A tryptophan on a helix, sharing the site with loops that carry a mix of aromatic and charged side chains, was the landmark of this target, a histidine phosphatase family protein from Actinomycetota. The binder was a nanobody (VHH) of 117 residues. Every structure and every effect on binding described here was computed rather than measured.

Target sequence: MQLLLIRHGQSANNQVEAETGHGRDRVPDPHLTDLGRRQAQRLADHVAAGALPRPEVLFTSLMHRAVETAAPLAHALDLPLRGHTLLHEVNGVYTGAYTGLSTRGTPVPGSPAAVLHGITDRLQWPADADADGWYRRPFELPGDAWARALAVAAEFRDRFGDSGTTVGMVTHAWFSQYLLRALADWPPADDGDLPTWLELGNTGNVLVELDGVPGQARVLWLNRLDHLRPDELSS

Starting nanobody: EVQLVESGGGLVQPGGSLRLSCAASGGTIRFYEIGWFRQAPGKEREFVAAIKTSDGTTAYADSVKGRFTISADNSKNTAYLQMNSLKPEDTAVYYCAKRRSDVWDDWGQGTLVTVSS

Residues are numbered sequentially along each chain, not by an antibody scheme, which makes the target's tryptophan W174.

The first mutant combined R99H and D102I in CDR3. R99 had formed a salt bridge with target E17, while D102 had formed one with target R26 and hydrogen-bonded to target N91 and Y94. In predicted binding, the mutant underperformed the starting design, and it was dropped. It could not be placed reliably on the target. Removing two charges that had opposite partners was a plausible cause, though their shares could not be separated.

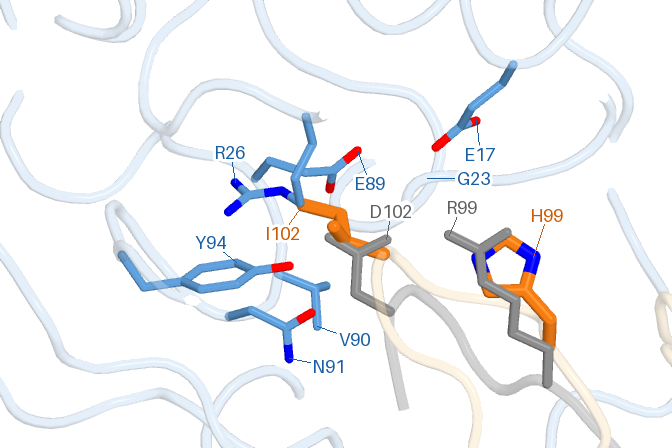
R99H and D102I near target E17, R26, N91 and Y94, with old side chains in gray, new ones in orange and target residues in blue. Dashes in these pictures mark polar contacts in a single prediction; the discussion ignores those that don't recur across predictions.

The next mutant paired A59V in CDR2 with D102G. A59 had rested against target G21 and H22, and D102 had been paired with target R26. The predicted result was poorer binding, so the starting design stayed. No dependable model of the complex emerged. Glycine would have removed the charge and could have made CDR3 floppier, but valine might also have crowded the target loop.

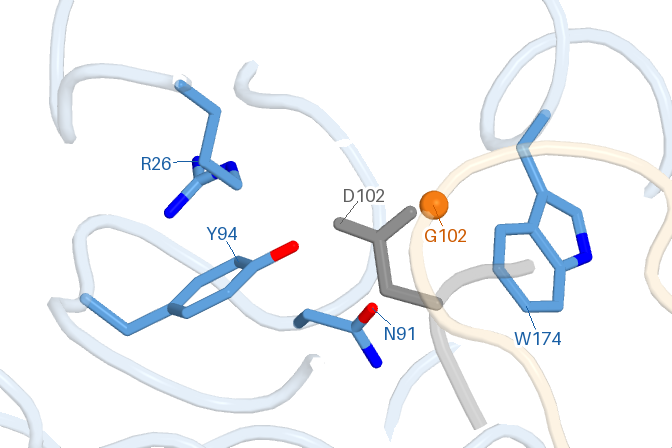
D102G beside target R26, N91, Y94 and W174.

F31W changed a CDR1 residue that had made no lasting contact with the target. With this mutation, the binder was predicted to grip more tightly than the starting design, and it became the best design so far. W31 hydrogen-bonded to the backbone of target P195 and lay against target W197. Elsewhere, binder F47 met target R24, and binder W104 left target T103. Tryptophan probably suited this spot because its indole reaches farther than a phenyl ring and carries an NH that can donate to a backbone carbonyl.

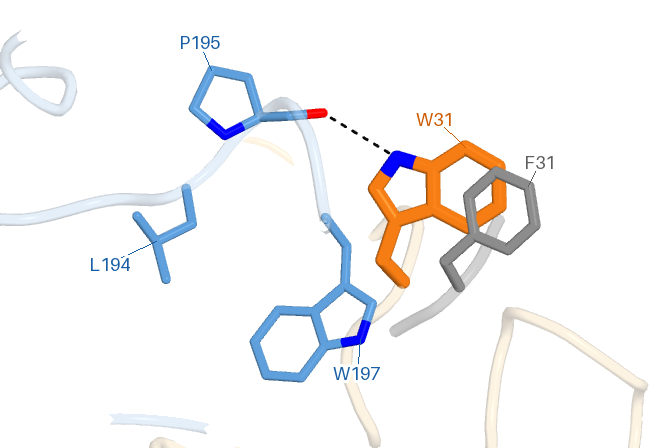
F31W beside target L194, P195 and W197.

R99K and R100Y were then made together in CDR3. R99 had paired with target E17. R100 had touched target P142, hydrogen-bonded to the backbone of target D191 and formed a salt bridge with target D193. In the prediction, the mutations left the nanobody binding more tightly than the best design so far, and both were carried forward. K99 kept the salt bridge, while Y100 settled against target V90, N91, P142 and W174 and hydrogen-bonded to target Y178. Binder V103 also reached target Y94, although some contacts elsewhere lapsed. The tyrosine was not tested alone, but filling this largely nonpolar patch with a ring seemed to be worth more than the arginine's charge pair.

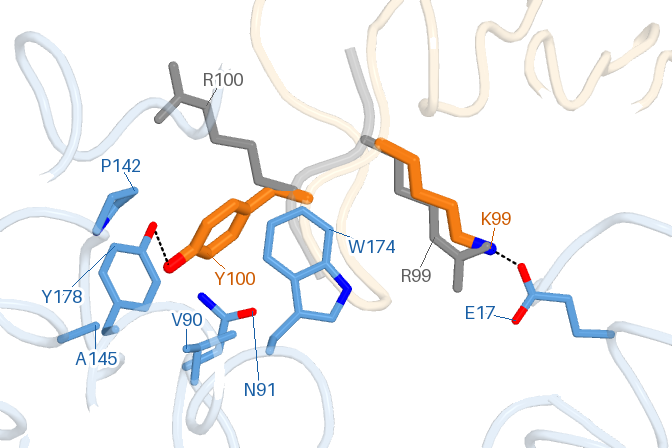
R99K and R100Y with target E17, V90, N91, P142, W174 and Y178.

Another CDR3 mutant carried Y100V and D102K. Y100 had occupied the patch around target W174, and D102 now lay against target R26 in a salt bridge, close to the like charge of target E17. The modelled interaction lost a great deal of strength against the best design so far, and the pair was discarded. No trustworthy placement was found. Valine was probably too short to replace the ring, and lysine would have faced target R26 with a repelling charge.

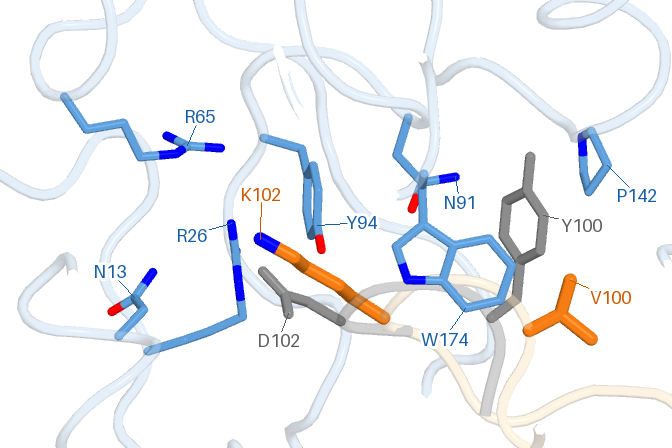
Y100V and D102K among target R26, N91, Y94, P142 and W174.

T28M in CDR1 came with D102W in CDR3. T28 had only grazed target P195, whereas D102 had held the salt bridge to target R26. Introducing them gave much looser predicted binding, and neither was kept. M28 found no stable partner, and W102 spread across target N13, E17, G23 and R26. Binder Y32 gained a hydrogen bond to target D193 but lost its contact with target W174 and its bond to the backbone of target L194. The added packing apparently could not repay the lost charge pair and the disturbance in CDR1, which either mutation might have caused.

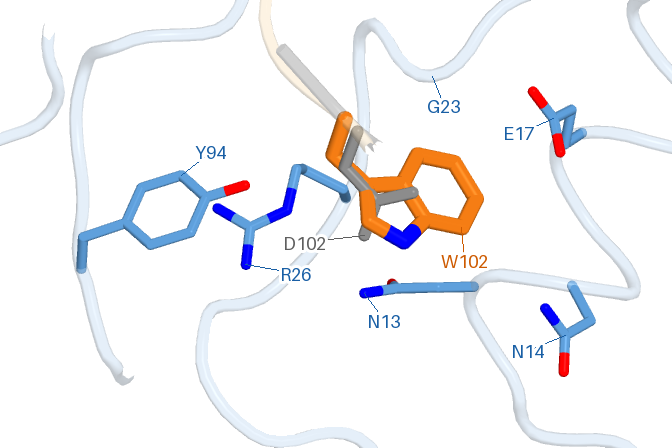
D102W beside target N13, E17, G23 and R26.

K99I replaced the CDR3 lysine that had paired with target E17. This mutant's computed binding fell far short of the best design so far, so lysine stayed. I99 merely brushed target W174, and neighbouring binder Y100 lost its packing against target V90, N91 and W174. New contacts from binder W31 to target T196 and from binder F47 to target R24 did not compensate. Besides removing a favourable charge, the branched side chain probably shifted the loop and unseated the tyrosine.

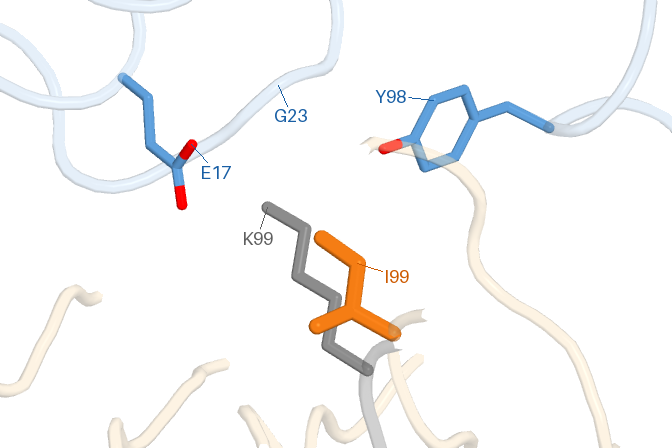
K99I with target E17, G23 and Y98.

S101F and V103G lay farther along CDR3. S101 had sat against target W174, and V103 against target Y94, A97 and F139. The predicted verdict was much poorer binding, and the mutant was set aside. The complex was too uncertain for contacts to be read. Phenylalanine may have been too large for the space beside target W174, while glycine gave up a nonpolar side chain that had suited the target's aromatic rings. Either could have accounted for the loss.

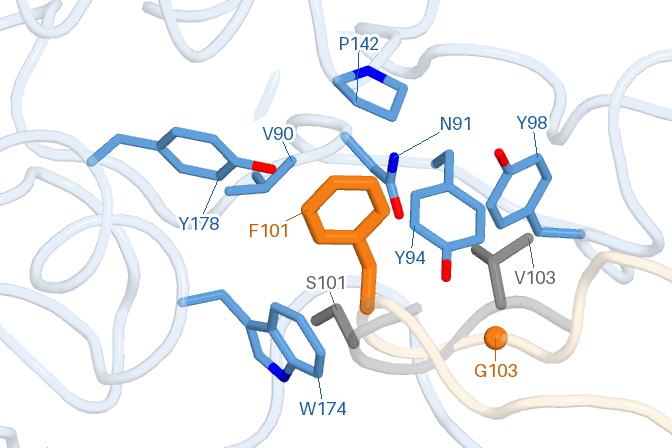
S101F and V103G among target V90, Y94, Y98 and W174.

D105T altered a CDR3 aspartate that had formed a salt bridge with target R104. Once it was made, the binder was expected to hold the target about as tightly as the best design so far, and the mutation was not adopted. T105 had no persistent contact with the target. The bridge therefore seemed to contribute little, as is common when water competes for both charges.

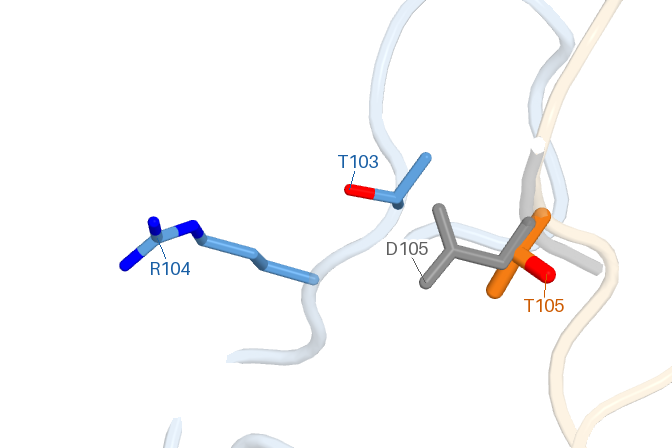
D105T beside target T103 and R104.

K52I in CDR2 was combined with Y100N in CDR3. K52 had made only glancing contact with target E17, while Y100 had packed around target W174 and hydrogen-bonded to target Y178. As modelled, these mutations left the nanobody binding far less tightly, and they were dropped. No reliable bound arrangement was obtained. Asparagine, like valine earlier, lacked the broad face of tyrosine, which fitted a need for a ring at binder position 100. In both cases, however, a second mutation could have shared the blame.

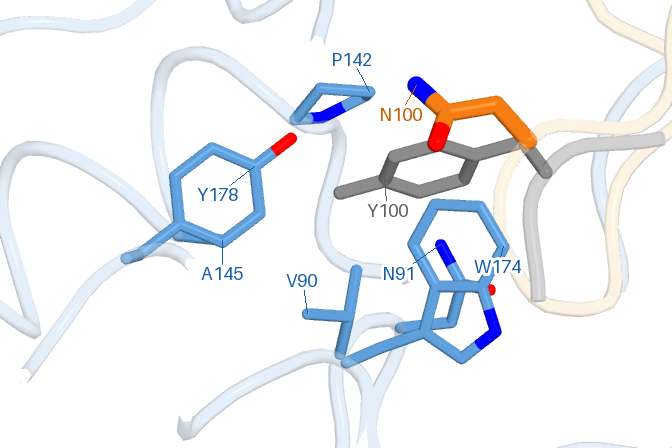
Y100N among target V90, N91, P142, W174 and Y178.

T28F enlarged the CDR1 threonine that had lightly touched target P195. The computed interaction lost strength against the best design so far, so threonine remained. F28 packed against target P195 and used its backbone to hydrogen-bond to target D193, and binder W31 and Y32 gained contacts too. In CDR3, however, Y100 came away from target V90, N91 and W174, just as it had with K99I. Extra bulk in CDR1 may have tilted the nanobody, buying local contacts at the expense of more valuable ones.

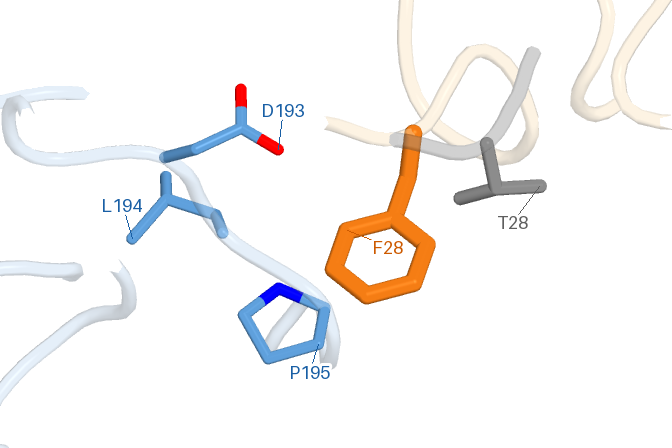
T28F beside target D193, L194 and P195.

A50Q lengthened a CDR2 residue that had scarcely reached target G21. Introducing it left predicted binding about steady, and it was not carried forward. Q50 hydrogen-bonded to the backbone of target G21 and lay against target H22, while binder F47 met target R24. The added contacts did not explain the unchanged outcome, though the cost of ordering and desolvating a glutamine may have cancelled them.

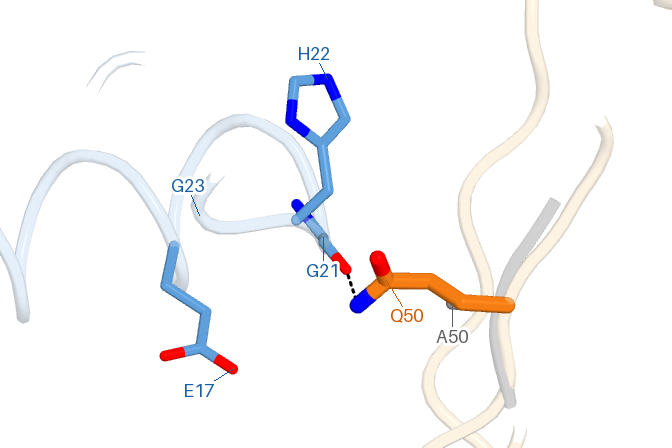
A50Q beside target E17, G21, H22 and G23.

Y32F in CDR1 was paired with S101A in CDR3. Both old residues had touched target W174, and Y32 had also packed against target L194 and hydrogen-bonded to its backbone. The mutant's predicted binding roughly matched that of the best design so far, which stayed in place. F32 lost the hydrogen bond but kept the packing and added target W197, and A101 remained against target W174. Either both mutations were nearly neutral or their effects offset each other.

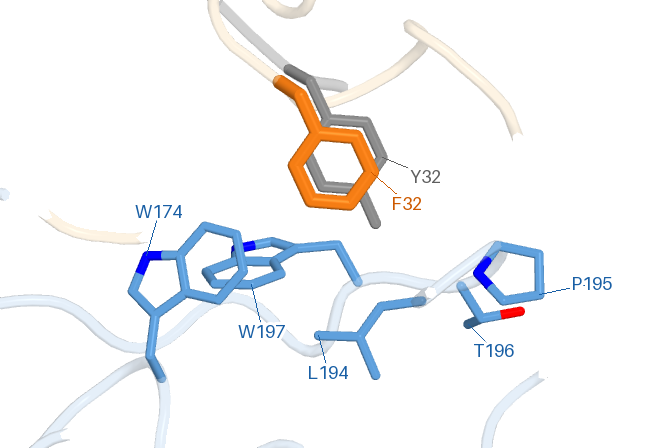
Y32F with target W174, L194 and W197.

K99R and S101I came together in CDR3, where K99 had paired with target E17 and S101 had touched target W174. The net prediction was poorer binding, and the pair was not retained. R99 preserved the salt bridge, I101 contacted target V90 as well as W174, and binder W31 and Y32 picked up contacts. Those gains did not account for the decline. Since S101F had also appeared in a mutant that fared worse, crowding at binder position 101 was a reasonable suspicion.

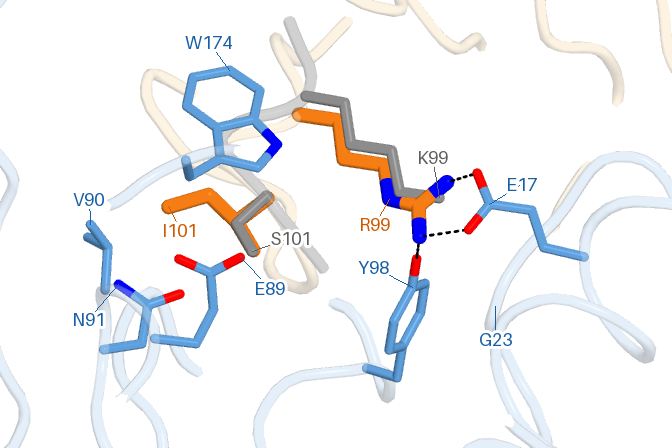
K99R and S101I with target E17, V90, Y98 and W174.

S101A was then made alone, again replacing the serine beside target W174. With it, the binder was predicted to grip more tightly than the best design so far, and it took over that role. A101 kept the contact with target W174, while binder T28 settled against target P195 and binder Y32 hydrogen-bonded to target D193. A small methyl group probably suited the indole better than a hydroxyl that needed a polar partner. Because the same mutation had brought no gain alongside Y32F, the comparison also suggested that the hydroxyl of binder Y32 was worth keeping.

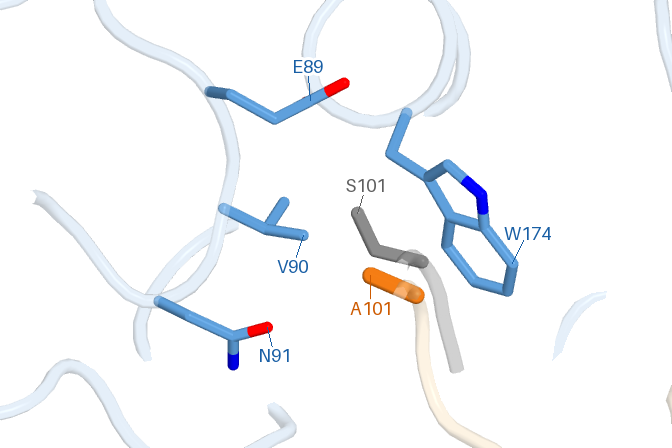
S101A beside target E89, V90, N91 and W174.

A59S in CDR2 was combined with K99R in CDR3. A59 had rested on target G21, while K99 by now only skimmed target W174 and no longer paired with target E17. In the prediction, the mutations left the nanobody binding more tightly than the best design so far, and both were kept. S59 lay against target H22, and R99 formed a salt bridge with target E17 and packed against target Y98. Arginine's longer reach and flat guanidinium group plausibly served both contacts, although the serine's contribution could not be separated. The result also made S101I the likelier liability in the earlier pairing with K99R.

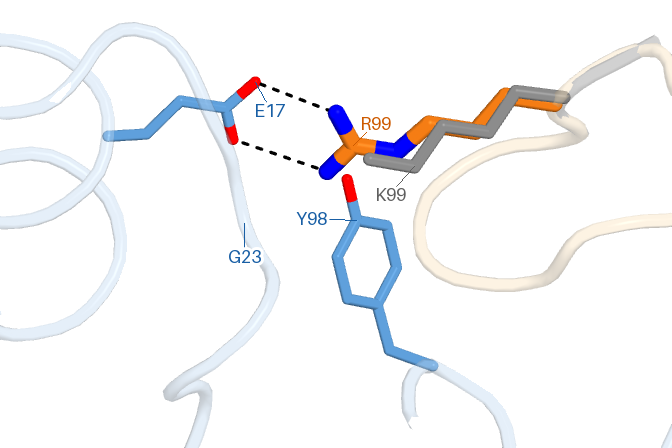
K99R beside target E17, G23 and Y98.

That mutant was the best design overall, with a confidently modelled interface and far better predicted binding than the start. It carried F31W, A59S, R100Y and S101A, and position 99 had returned to its original arginine.

Final nanobody: EVQLVESGGGLVQPGGSLRLSCAASGGTIRWYEIGWFRQAPGKEREFVAAIKTSDGTTSYADSVKGRFTISADNSKNTAYLQMNSLKPEDTAVYYCAKRYADVWDDWGQGTLVTVSS

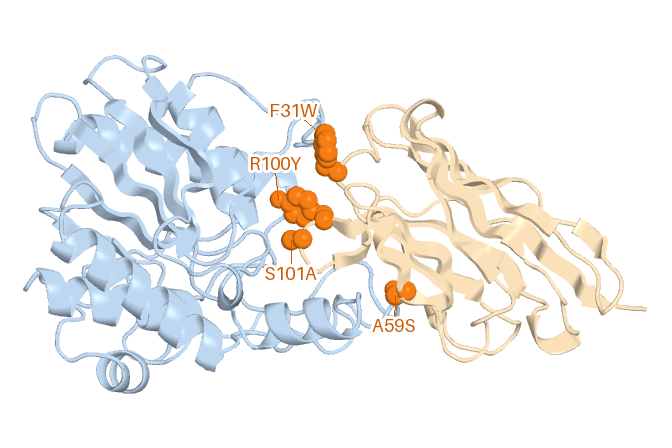
The whole final complex, with the target in pale blue, the binder in pale orange and the side chains that differ from the start as orange spheres.

Taken together, the predictions favoured a binder seated around target W174, with tyrosine at binder position 100 filling the adjoining patch, a small nonpolar alanine at 101, and tyrosine at 32 supplying both packing and hydrogen bonds. They also favoured tryptophan at binder position 31 to engage target P195 and W197. Among the charges, they preferred a long, positive side chain at binder position 99 for target E17. Binder D102, facing target R26, looked worth preserving because every mutant that replaced it fared worse, although it was never changed alone. Nonpolar binder V103, against target Y94 and F139, had similar but thinner support. Binder positions 50 and 105 tolerated the mutations tried, and serine was acceptable at 59. The predictions argued against isoleucine at 99, ringless replacements for the tyrosine at 100, and bulk at 28 or 101, and they gave no reward for new contacts that came with binder Y100 lifting away from target W174.